Mutating a minibinder against a NADAR domain-containing protein

The target is a NADAR domain-containing protein from Micromonospora sp. CB01531.

Target sequence: MVNHHKVIINSFTGEYSFLSNFYQRSFVLWGIEFPTAEHAFQAGKTLDMDERRLIAAVLTPGFAKSMGRQVLLRPYWNEFYRYEVMEEVLQAKFSDPDLLARLEATAPSLLIEGNTWGDQTWGVSRGQGHNLLGWMLMRIRDDVATG

Starting binder sequence: QKKRKEELEKKALKLLMKKYEENGKFSKEDLEAILKELEKEFPDFDFATVAEIVAVSLFKFFKELRKKGLPEEVLKNLLKFAKDFNEVYRRILQ

A model of the two together, with the target as the first chain:
């Protein structure tokens, strides 16, 4: 049984592992089945559909991440497209009714992607960060509740 | 350490190119042969690390073929090979 809601969920592990981009639950985006959100995010670094398919085909999100480091990035990736791609990825992931219900059950907790590897864009590390992953998850949670 | 990883990656890419030049395609047996040869030559790395580097080398190999005009049949074979890689990886980790 999930604990009665916490004020803050700051670790996407255990019962909250479904919030992690590494969570193993496939979904379709761009006509391609991705095993995890991480696969899809890394594939979004390129517009080449064949590169996307190859990234989607590897077993682990770690392999996908390593392949993603080899992509020639789309123009304005760091300034622009990584945010759009992450939102597209999360919308596709949480179109799964079971995952959406689990996400909705986290309301009204603050969702924070806490990490130890220094990501202050998507999460919070050493008490600092923009937590964009957390905010996108909460937006999906709260917007769908109205729809 | 990191130089050894670069050597492994270069060797993996070389083996992939050699198998492609010999056969025009890849098979599950080609993958197994590549992994066995790399494990013998680089016994200082665990299998997960070798497998990760082979996955990166596969992607780099795809990009090299892309520059030379990749036939669609080769792309389909590379996608199948990536899925066969998953099966081999999973089997070995058992």
């Amino acid at each position: 049984m999930v604990n009665h809601h916490k004020v803050i969920i700051n670790s996407f592990t255990g019962e909250y592992s479904f919030l992690s981009n590494f969570y193993q639950r496939s979904f379709v985006l761009w006509g391609i089945e991705f095993p995890t959100a991480e696969h899809a995010f890394q594939a979004g670094k390129t517009l080449d559909m064949d590169e996307r398919r190859l990234i989607a085909a590897v077993l682990t999100p770690g392999f996908a991440k390593s392949m993603g480091r080899q992509v020639l990035l789309r123009p304005y990736w760091n300034e622009f497209y990584r945010y759009e791609v992450m939102e597209e990825v999360l919308q596709a992931k949480f179109s799964d009714p079971d995952l959406l219900a689990r996400l909705e059950a986290t309301a009204p907790s603050l969702l924070i992607e806490g990490n130890t590897w220094g990501d202050q864009t998507w999460g919070v590390s050493r008490g600092q960060g923009h937590n964009l992953l957390g905010w996108m998850l909460m937006r999906i949670r709260d917007d769908v509740a109205t729809g | 350490q990191k130089k050894r990883k670069e050597e492994l990656e270069k060797k993996a890419l070389k083996l992939l190119m050699k198998k492609y030049e010999e056969n025009g395609k890849f098979s599950k047996e080609d993958l197994e042969a590549i992994l066995k040869e790399l494990e013998k030559e680089f016994p200082d790395f665990d299998f997960a690390t070798v497998a990760e580097i082979v996955a990166v080398s596969l992607f780099k190999f795809f990009k090299e073929l892309r520059k030379k005009g990749l036939p669609e049949e080769v792309l389909k074979n590379l996608l199948k090979f990536a899925k066969d890689f998953n099966e081999v990886y999973r089997r070995i980790l058992q």

Every structure and binding outcome here comes from prediction, and none has been measured.

The first trial changes the binder's asparagine 86 to leucine. This helix 4 residue hydrogen bonds to the backbone of the target's Ala57 and Leu59 and rests against Val58 and Leu59. Is the variant predicted to hold onto the target as well as before? No, it holds on far less well, and no reliable bound arrangement emerges. Leucine is similar in size but cannot hydrogen bond through its side chain, so it probably leaves the target's backbone without a partner. The starting design remains the incumbent, the best so far.

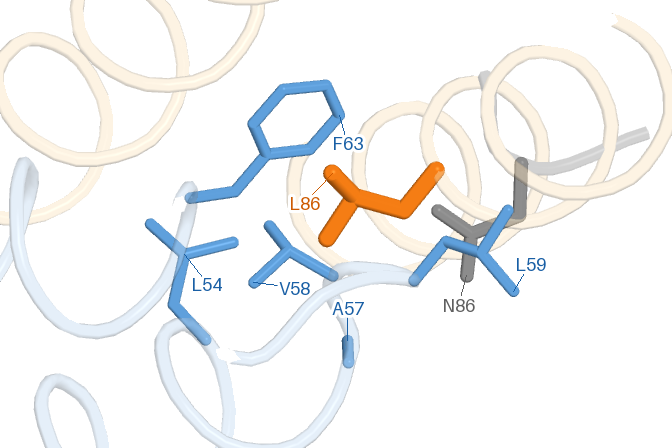
Asparagine 86 to leucine, laid onto the earlier design's pose near the target's Ala57, Val58 and Leu59, with the old side chain gray, the new one orange and target residues blue. These views use one predicted model apiece and draw its polar contacts as dashes; some don't hold up in repeat predictions, and the text doesn't count them.

The second trial changes alanine 51 to tyrosine, glutamate 52 to glutamine, phenylalanine 59 to glutamine and leucine 78 to glutamine. On helix 3, Ala51 grazes the target's Phe63, Glu52 contacts Phe63 and hydrogen bonds to Ser66, and Phe59 nestles among the target's Glu51, Leu54, Ile55, Met67, Gln70 and Val71. On helix 4, Leu78 brushes the target's Leu54. What is the predicted verdict? Strongly unfavorable, with no dependable placement of the binder. Putting a polar group in Phe59's largely hydrophobic site is a plausible cause, but no single mutation can be blamed. All are discarded.

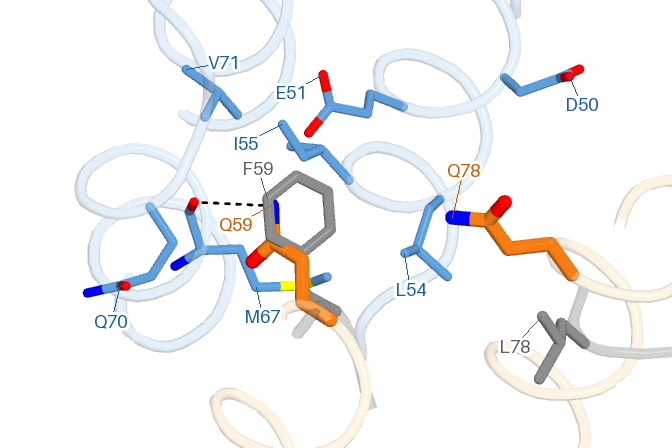
Phenylalanine 59 to glutamine and leucine 78 to glutamine, with the target's Leu54, Ile55, Met67 and Val71.

The third trial changes glutamate 52 to tyrosine, alanine 55 to lysine, phenylalanine 62 to arginine and leucine 79 to phenylalanine. Glu52 meets the target's Phe63 and Ser66, Ala55 lightly touches Phe63 and Met67, Phe62 lies against Asp50, Glu51 and Leu54, and Leu79 against Arg53 and Leu54. Is the target expected to be bound less tightly? Yes, much less, and again the complex is uncertain. Added bulk and charge beside hydrophobic target residues may be responsible, though the effects cannot be separated. The incumbent stays.

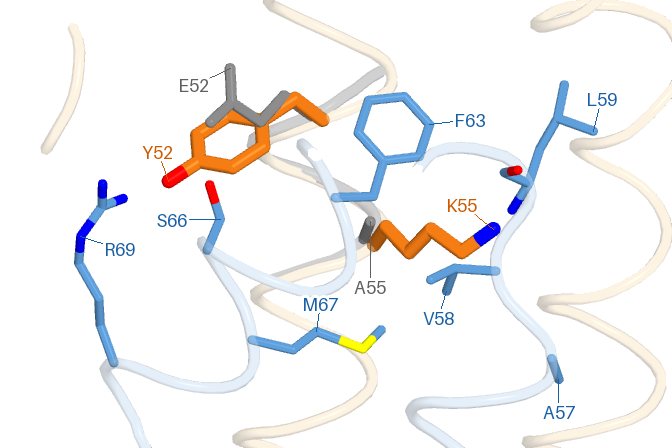
Glutamate 52 to tyrosine and alanine 55 to lysine, laid onto the earlier design's pose near the target's Phe63, Ser66 and Met67.

The fourth trial changes glutamate 64 to glutamine, at a helix 3 position with no lasting contact with the target. Does this strengthen the modelled hold? Yes, it does. Gln64 makes no lasting contact either, so the contacts do not explain the gain, although removing a negative charge could act indirectly. This variant becomes the incumbent.

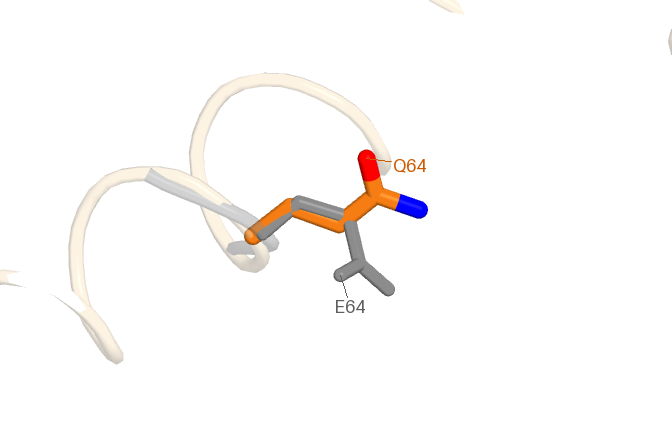
Glutamate 64 to glutamine, with no target residue close enough to be drawn.

The fifth trial changes alanine 82 to leucine on helix 4, where the alanine only just reaches the target's Leu54 and Ala57. What is the net effect on predicted binding? A large gain. Leu82 settles against the target's Leu54, Ala57 and Val58, while the binder's Ala55 loses contact with Phe63. The longer side chain probably fills a hydrophobic gap that alanine left open. The mutation is carried forward.

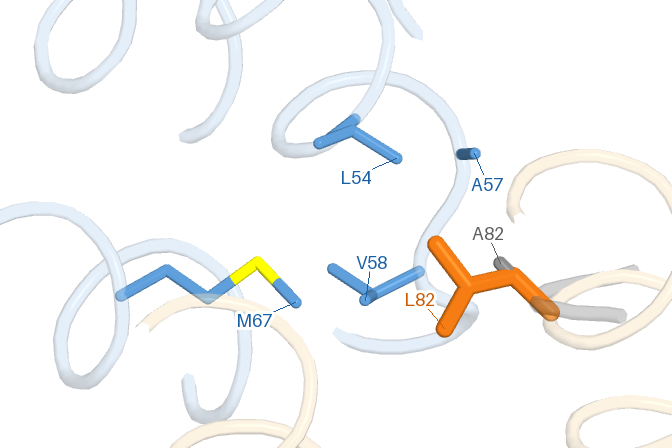
Alanine 82 to leucine, with the target's Leu54, Ala57, Val58 and Met67.

The sixth trial changes phenylalanine 59 to leucine, replacing the ring that sits among the target's Glu51, Leu54, Ile55, Met67, Gln70 and Val71. What happens to computed binding? It gets weaker. The binder's Leu59 keeps Glu51, Met67 and Gln70 but loses Leu54, Ile55 and Val71. Neighboring contacts shift too, with the binder's Leu82 leaving Leu54 and its Arg66 trading the target's Asp50 for Glu51. Hydrophobic character alone seems insufficient where a broad ring is needed to span the site. Phe59 stays.

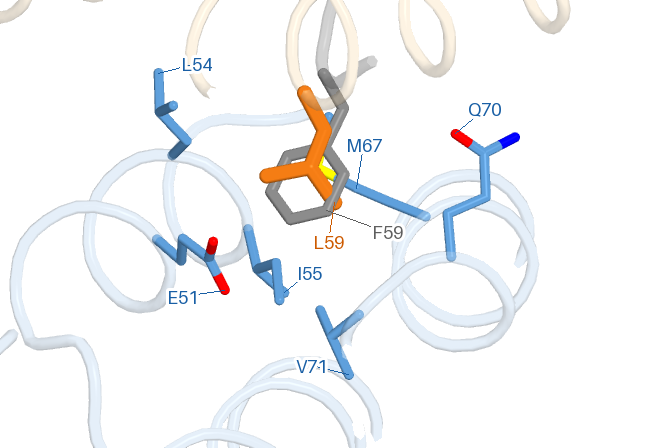
Phenylalanine 59 to leucine, with the target's Leu54, Ile55, Met67, Gln70 and Val71.

The seventh trial changes arginine 66 to lysine on helix 3. The arginine forms salt bridges with the target's Asp48 and Asp50. Is this variant predicted to hold on as well as the incumbent? Yes, about as well. Lys66 keeps those salt bridges and also leans on Asp48, so either long, positive side chain appears to suit this acidic patch. With no clear gain, the incumbent keeps Arg66.

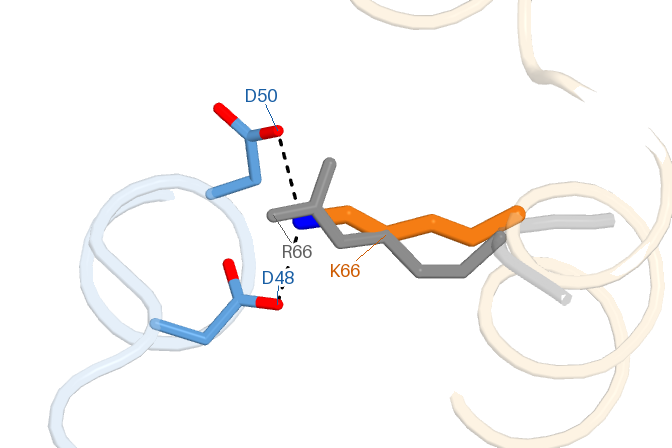
Arginine 66 to lysine, with the target's Asp48 and Asp50.

The eighth trial changes leucine 75 to glutamate on helix 4, where the leucine rests on the target's Asp50 and Leu54. What verdict does the prediction give? Unfavorable, with far weaker binding. Glu75 gives up that packing and brings its negative charge close to Asp50. Repulsion and lost hydrophobic contact probably both contribute, and the mutation is dropped.

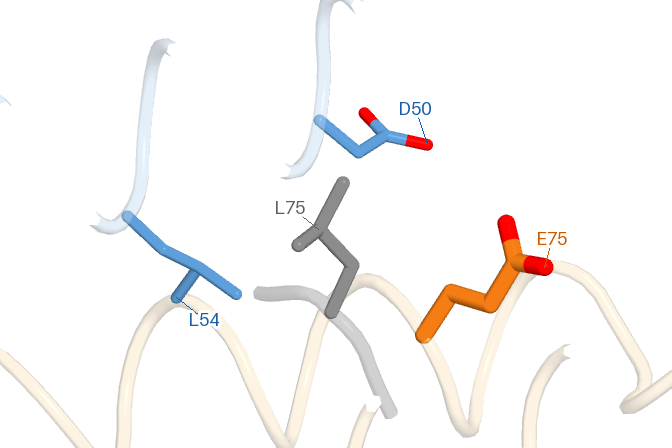
Leucine 75 to glutamate, with the target's Asp50 and Leu54.

The ninth trial changes valine 56 to glycine on helix 3. The valine sits against the target's Ser66 and Gln70. Is the target predicted to be bound less tightly afterward? No, more tightly. The backbone of Gly56 hydrogen bonds to Ser66. The binder's Glu52 exchanges its earlier Ser66 contacts for a backbone hydrogen bond and reaches the target's Gly62, while Glu9 on helix 1 gains a hydrogen bond to Gln70 and Lys60 loses its packing there. Glycine usually destabilizes a helix, but here removing the side chain may let the two proteins sit closer. This variant is the new incumbent.

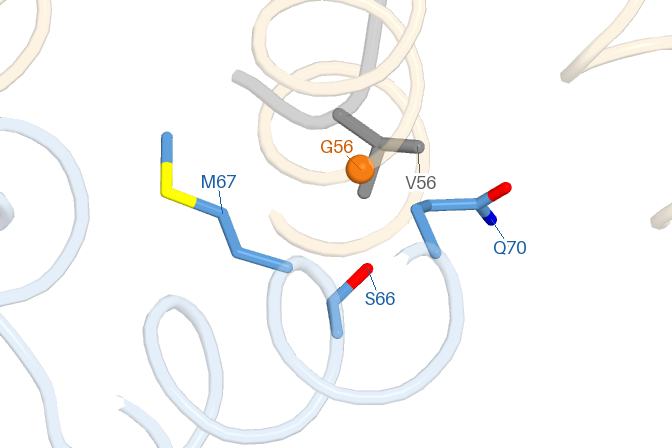
Valine 56 to glycine, with the target's Ser66, Met67 and Gln70.

The tenth trial changes alanine 51 to serine, at a position that now rests on the target's Phe63. Does this strengthen the computed grip? No, it stays roughly where it was. Ser51 keeps the contact with Phe63, presumably because it is nearly as small as alanine. The incumbent retains Ala51.

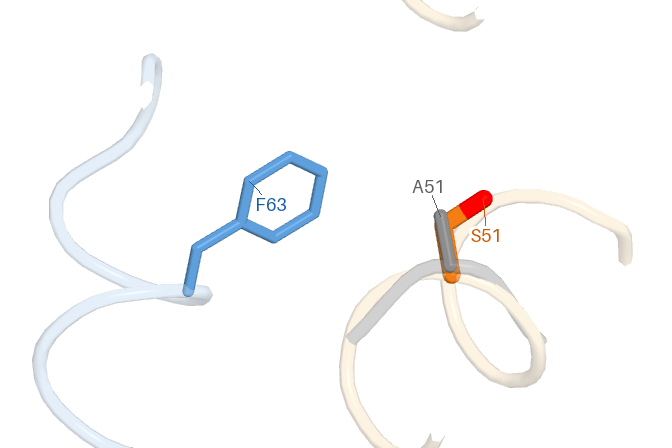
Alanine 51 to serine, with the target's Phe63.

The eleventh trial changes the same alanine 51 to valine, again facing the target's Phe63. What is the net effect on modelled binding? A large loss. Val51 still touches Phe63, so the contacts alone offer no explanation. Since serine is tolerated, the branched valine may be too bulky for the space or less suited to the helix, which would also fit the poor showing of the variant containing Tyr51. Alanine stays.

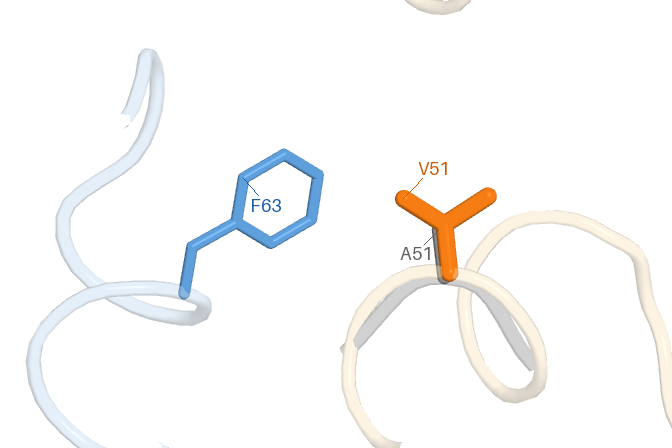
Alanine 51 to valine, with the target's Phe63.

The twelfth trial changes asparagine 86 to phenylalanine, replacing the side chain that hydrogen bonds to the backbone of the target's Ala57 and Leu59. What happens to predicted binding? It weakens. Phe86 lies against the target's Val58, Leu59 and Phe63, but the hydrogen bonds are gone, and the binder's Leu82 and Tyr89 lose contact with Leu54 and Thr60, respectively. Together with the leucine variant, this suggests that hydrophobic packing cannot replace the amide's bonds to the backbone. Asn86 is kept.

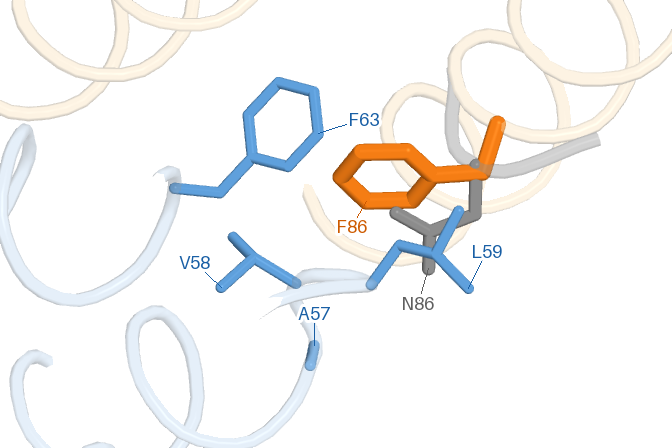
Asparagine 86 to phenylalanine, with the target's Ala57, Val58, Leu59 and Phe63.

The thirteenth trial changes arginine 66 to glutamine, at the position that forms salt bridges with the target's Asp48 and Asp50. Is the variant expected to hold on as well as before? Yes, about equally well. Gln66 hydrogen bonds to Asp48 in place of the salt bridges, and the binder's Tyr89 slips off the target's Thr60. As arginine, lysine and glutamine fare alike, a polar partner for Asp48 seems sufficient without a positive charge. The incumbent is unchanged.

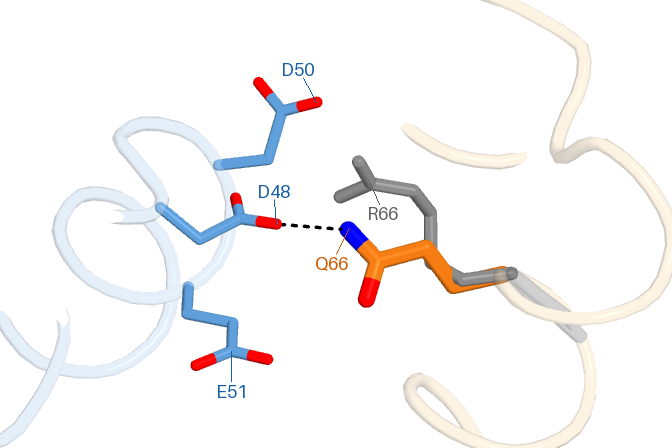
Arginine 66 to glutamine, with the target's Asp48, Asp50 and Glu51.

The fourteenth trial changes lysine 60 to leucine, lysine 76 to glutamate, leucine 78 to phenylalanine and lysine 83 to tyrosine. Lys60 skims the target's Gln70, Leu78 rests on Leu54, and Lys76 and Lys83 on helix 4 make no persistent target contact. What is the computed verdict? Favorable, with stronger binding. Tyr83 now lies against the target's Ala57, Leu60 and Phe78 only graze Gln70 and Leu54, respectively, and Glu76 stays clear of the target. The binder's Gly56 loses its hydrogen bond to Ser66, and Tyr89 its contact with Thr60. The tyrosine may extend the hydrophobic interface, but the credit belongs to the set, which enters the incumbent together.

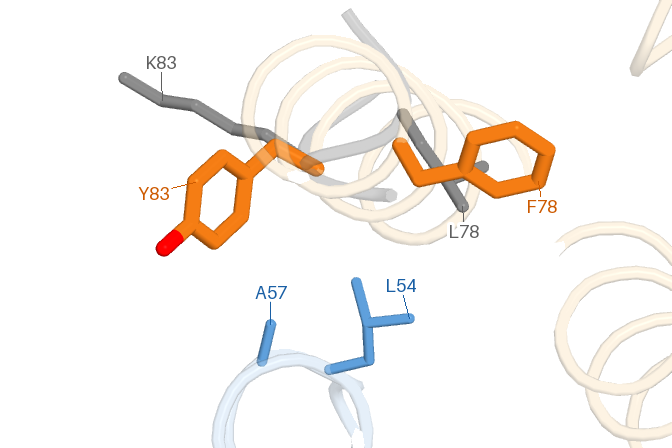
Leucine 78 to phenylalanine and lysine 83 to tyrosine, with the target's Leu54 and Ala57.

The fifteenth trial changes glutamate 9 to glutamine on helix 1, where the glutamate hydrogen bonds to the target's Gln70. Is the target modelled as less tightly bound? No, about equally tightly. Gln9 keeps the hydrogen bond, which suggests that this contact needs no charge. Glu9 stays.

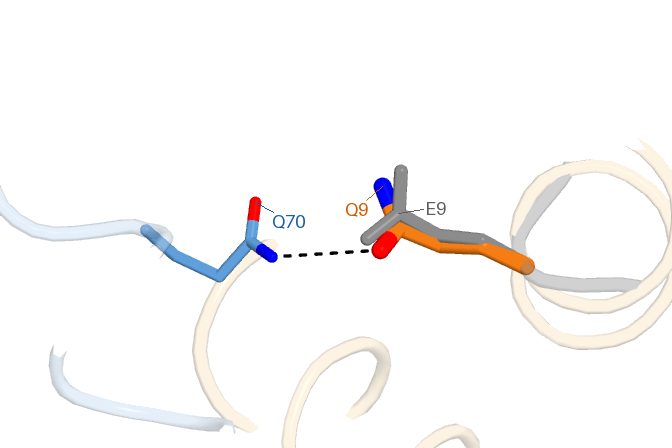
Glutamate 9 to glutamine, with the target's Gln70.

The best design overall comes from the fourteenth trial and carries Gly56, Leu60, Gln64, Glu76, Phe78, Leu82 and Tyr83. It is predicted to bind far better than the starting design, with a confidently modelled interface.

Final binder sequence: QKKRKEELEKKALKLLMKKYEENGKFSKEDLEAILKELEKEFPDFDFATVAEIVAGSLFLFFKQLRKKGLPEEVLENFLKFLYDFNEVYRRILQ

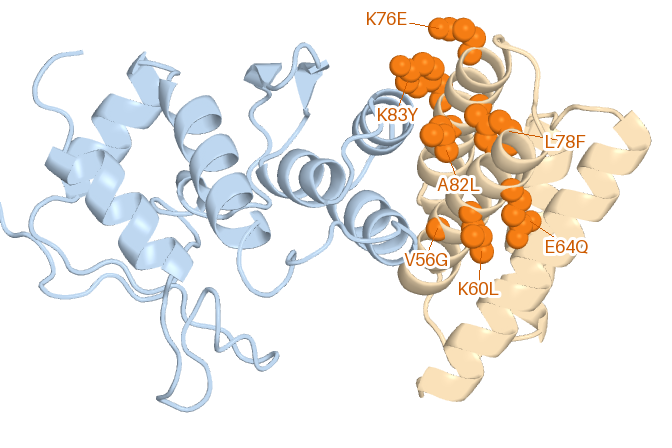
The whole final complex, with the target pale blue, the binder pale orange and the side chains that differ from the start as orange spheres.

Against this target, the predictions favor a well-fitted hydrophobic core on binder helices 3 and 4. Position 59 does best with an aromatic ring spanning the target's Leu54, Ile55, Met67 and Val71, and position 82 with a leucine reaching Leu54, Val58 and Met67. The binder's Phe62, Leu75 and Leu79 also cover Leu54, and its Phe85 and Tyr89 meet the target's Phe63. Elsewhere they favor small residues, with alanine or serine at 51 against Phe63 and glycine at 56 beside Ser66.

Among polar contacts, the predictions favor asparagine at binder position 86 to pair with the backbone of the target's Ala57 and Leu59. Position 66 accepts arginine, lysine or glutamine facing Asp48, and position 9 accepts glutamate or glutamine facing Gln70. They count against a hydrophobic replacement at 86, a smaller side chain at 59, added bulk at 51 and a negative charge at 75 beside the target's Asp50.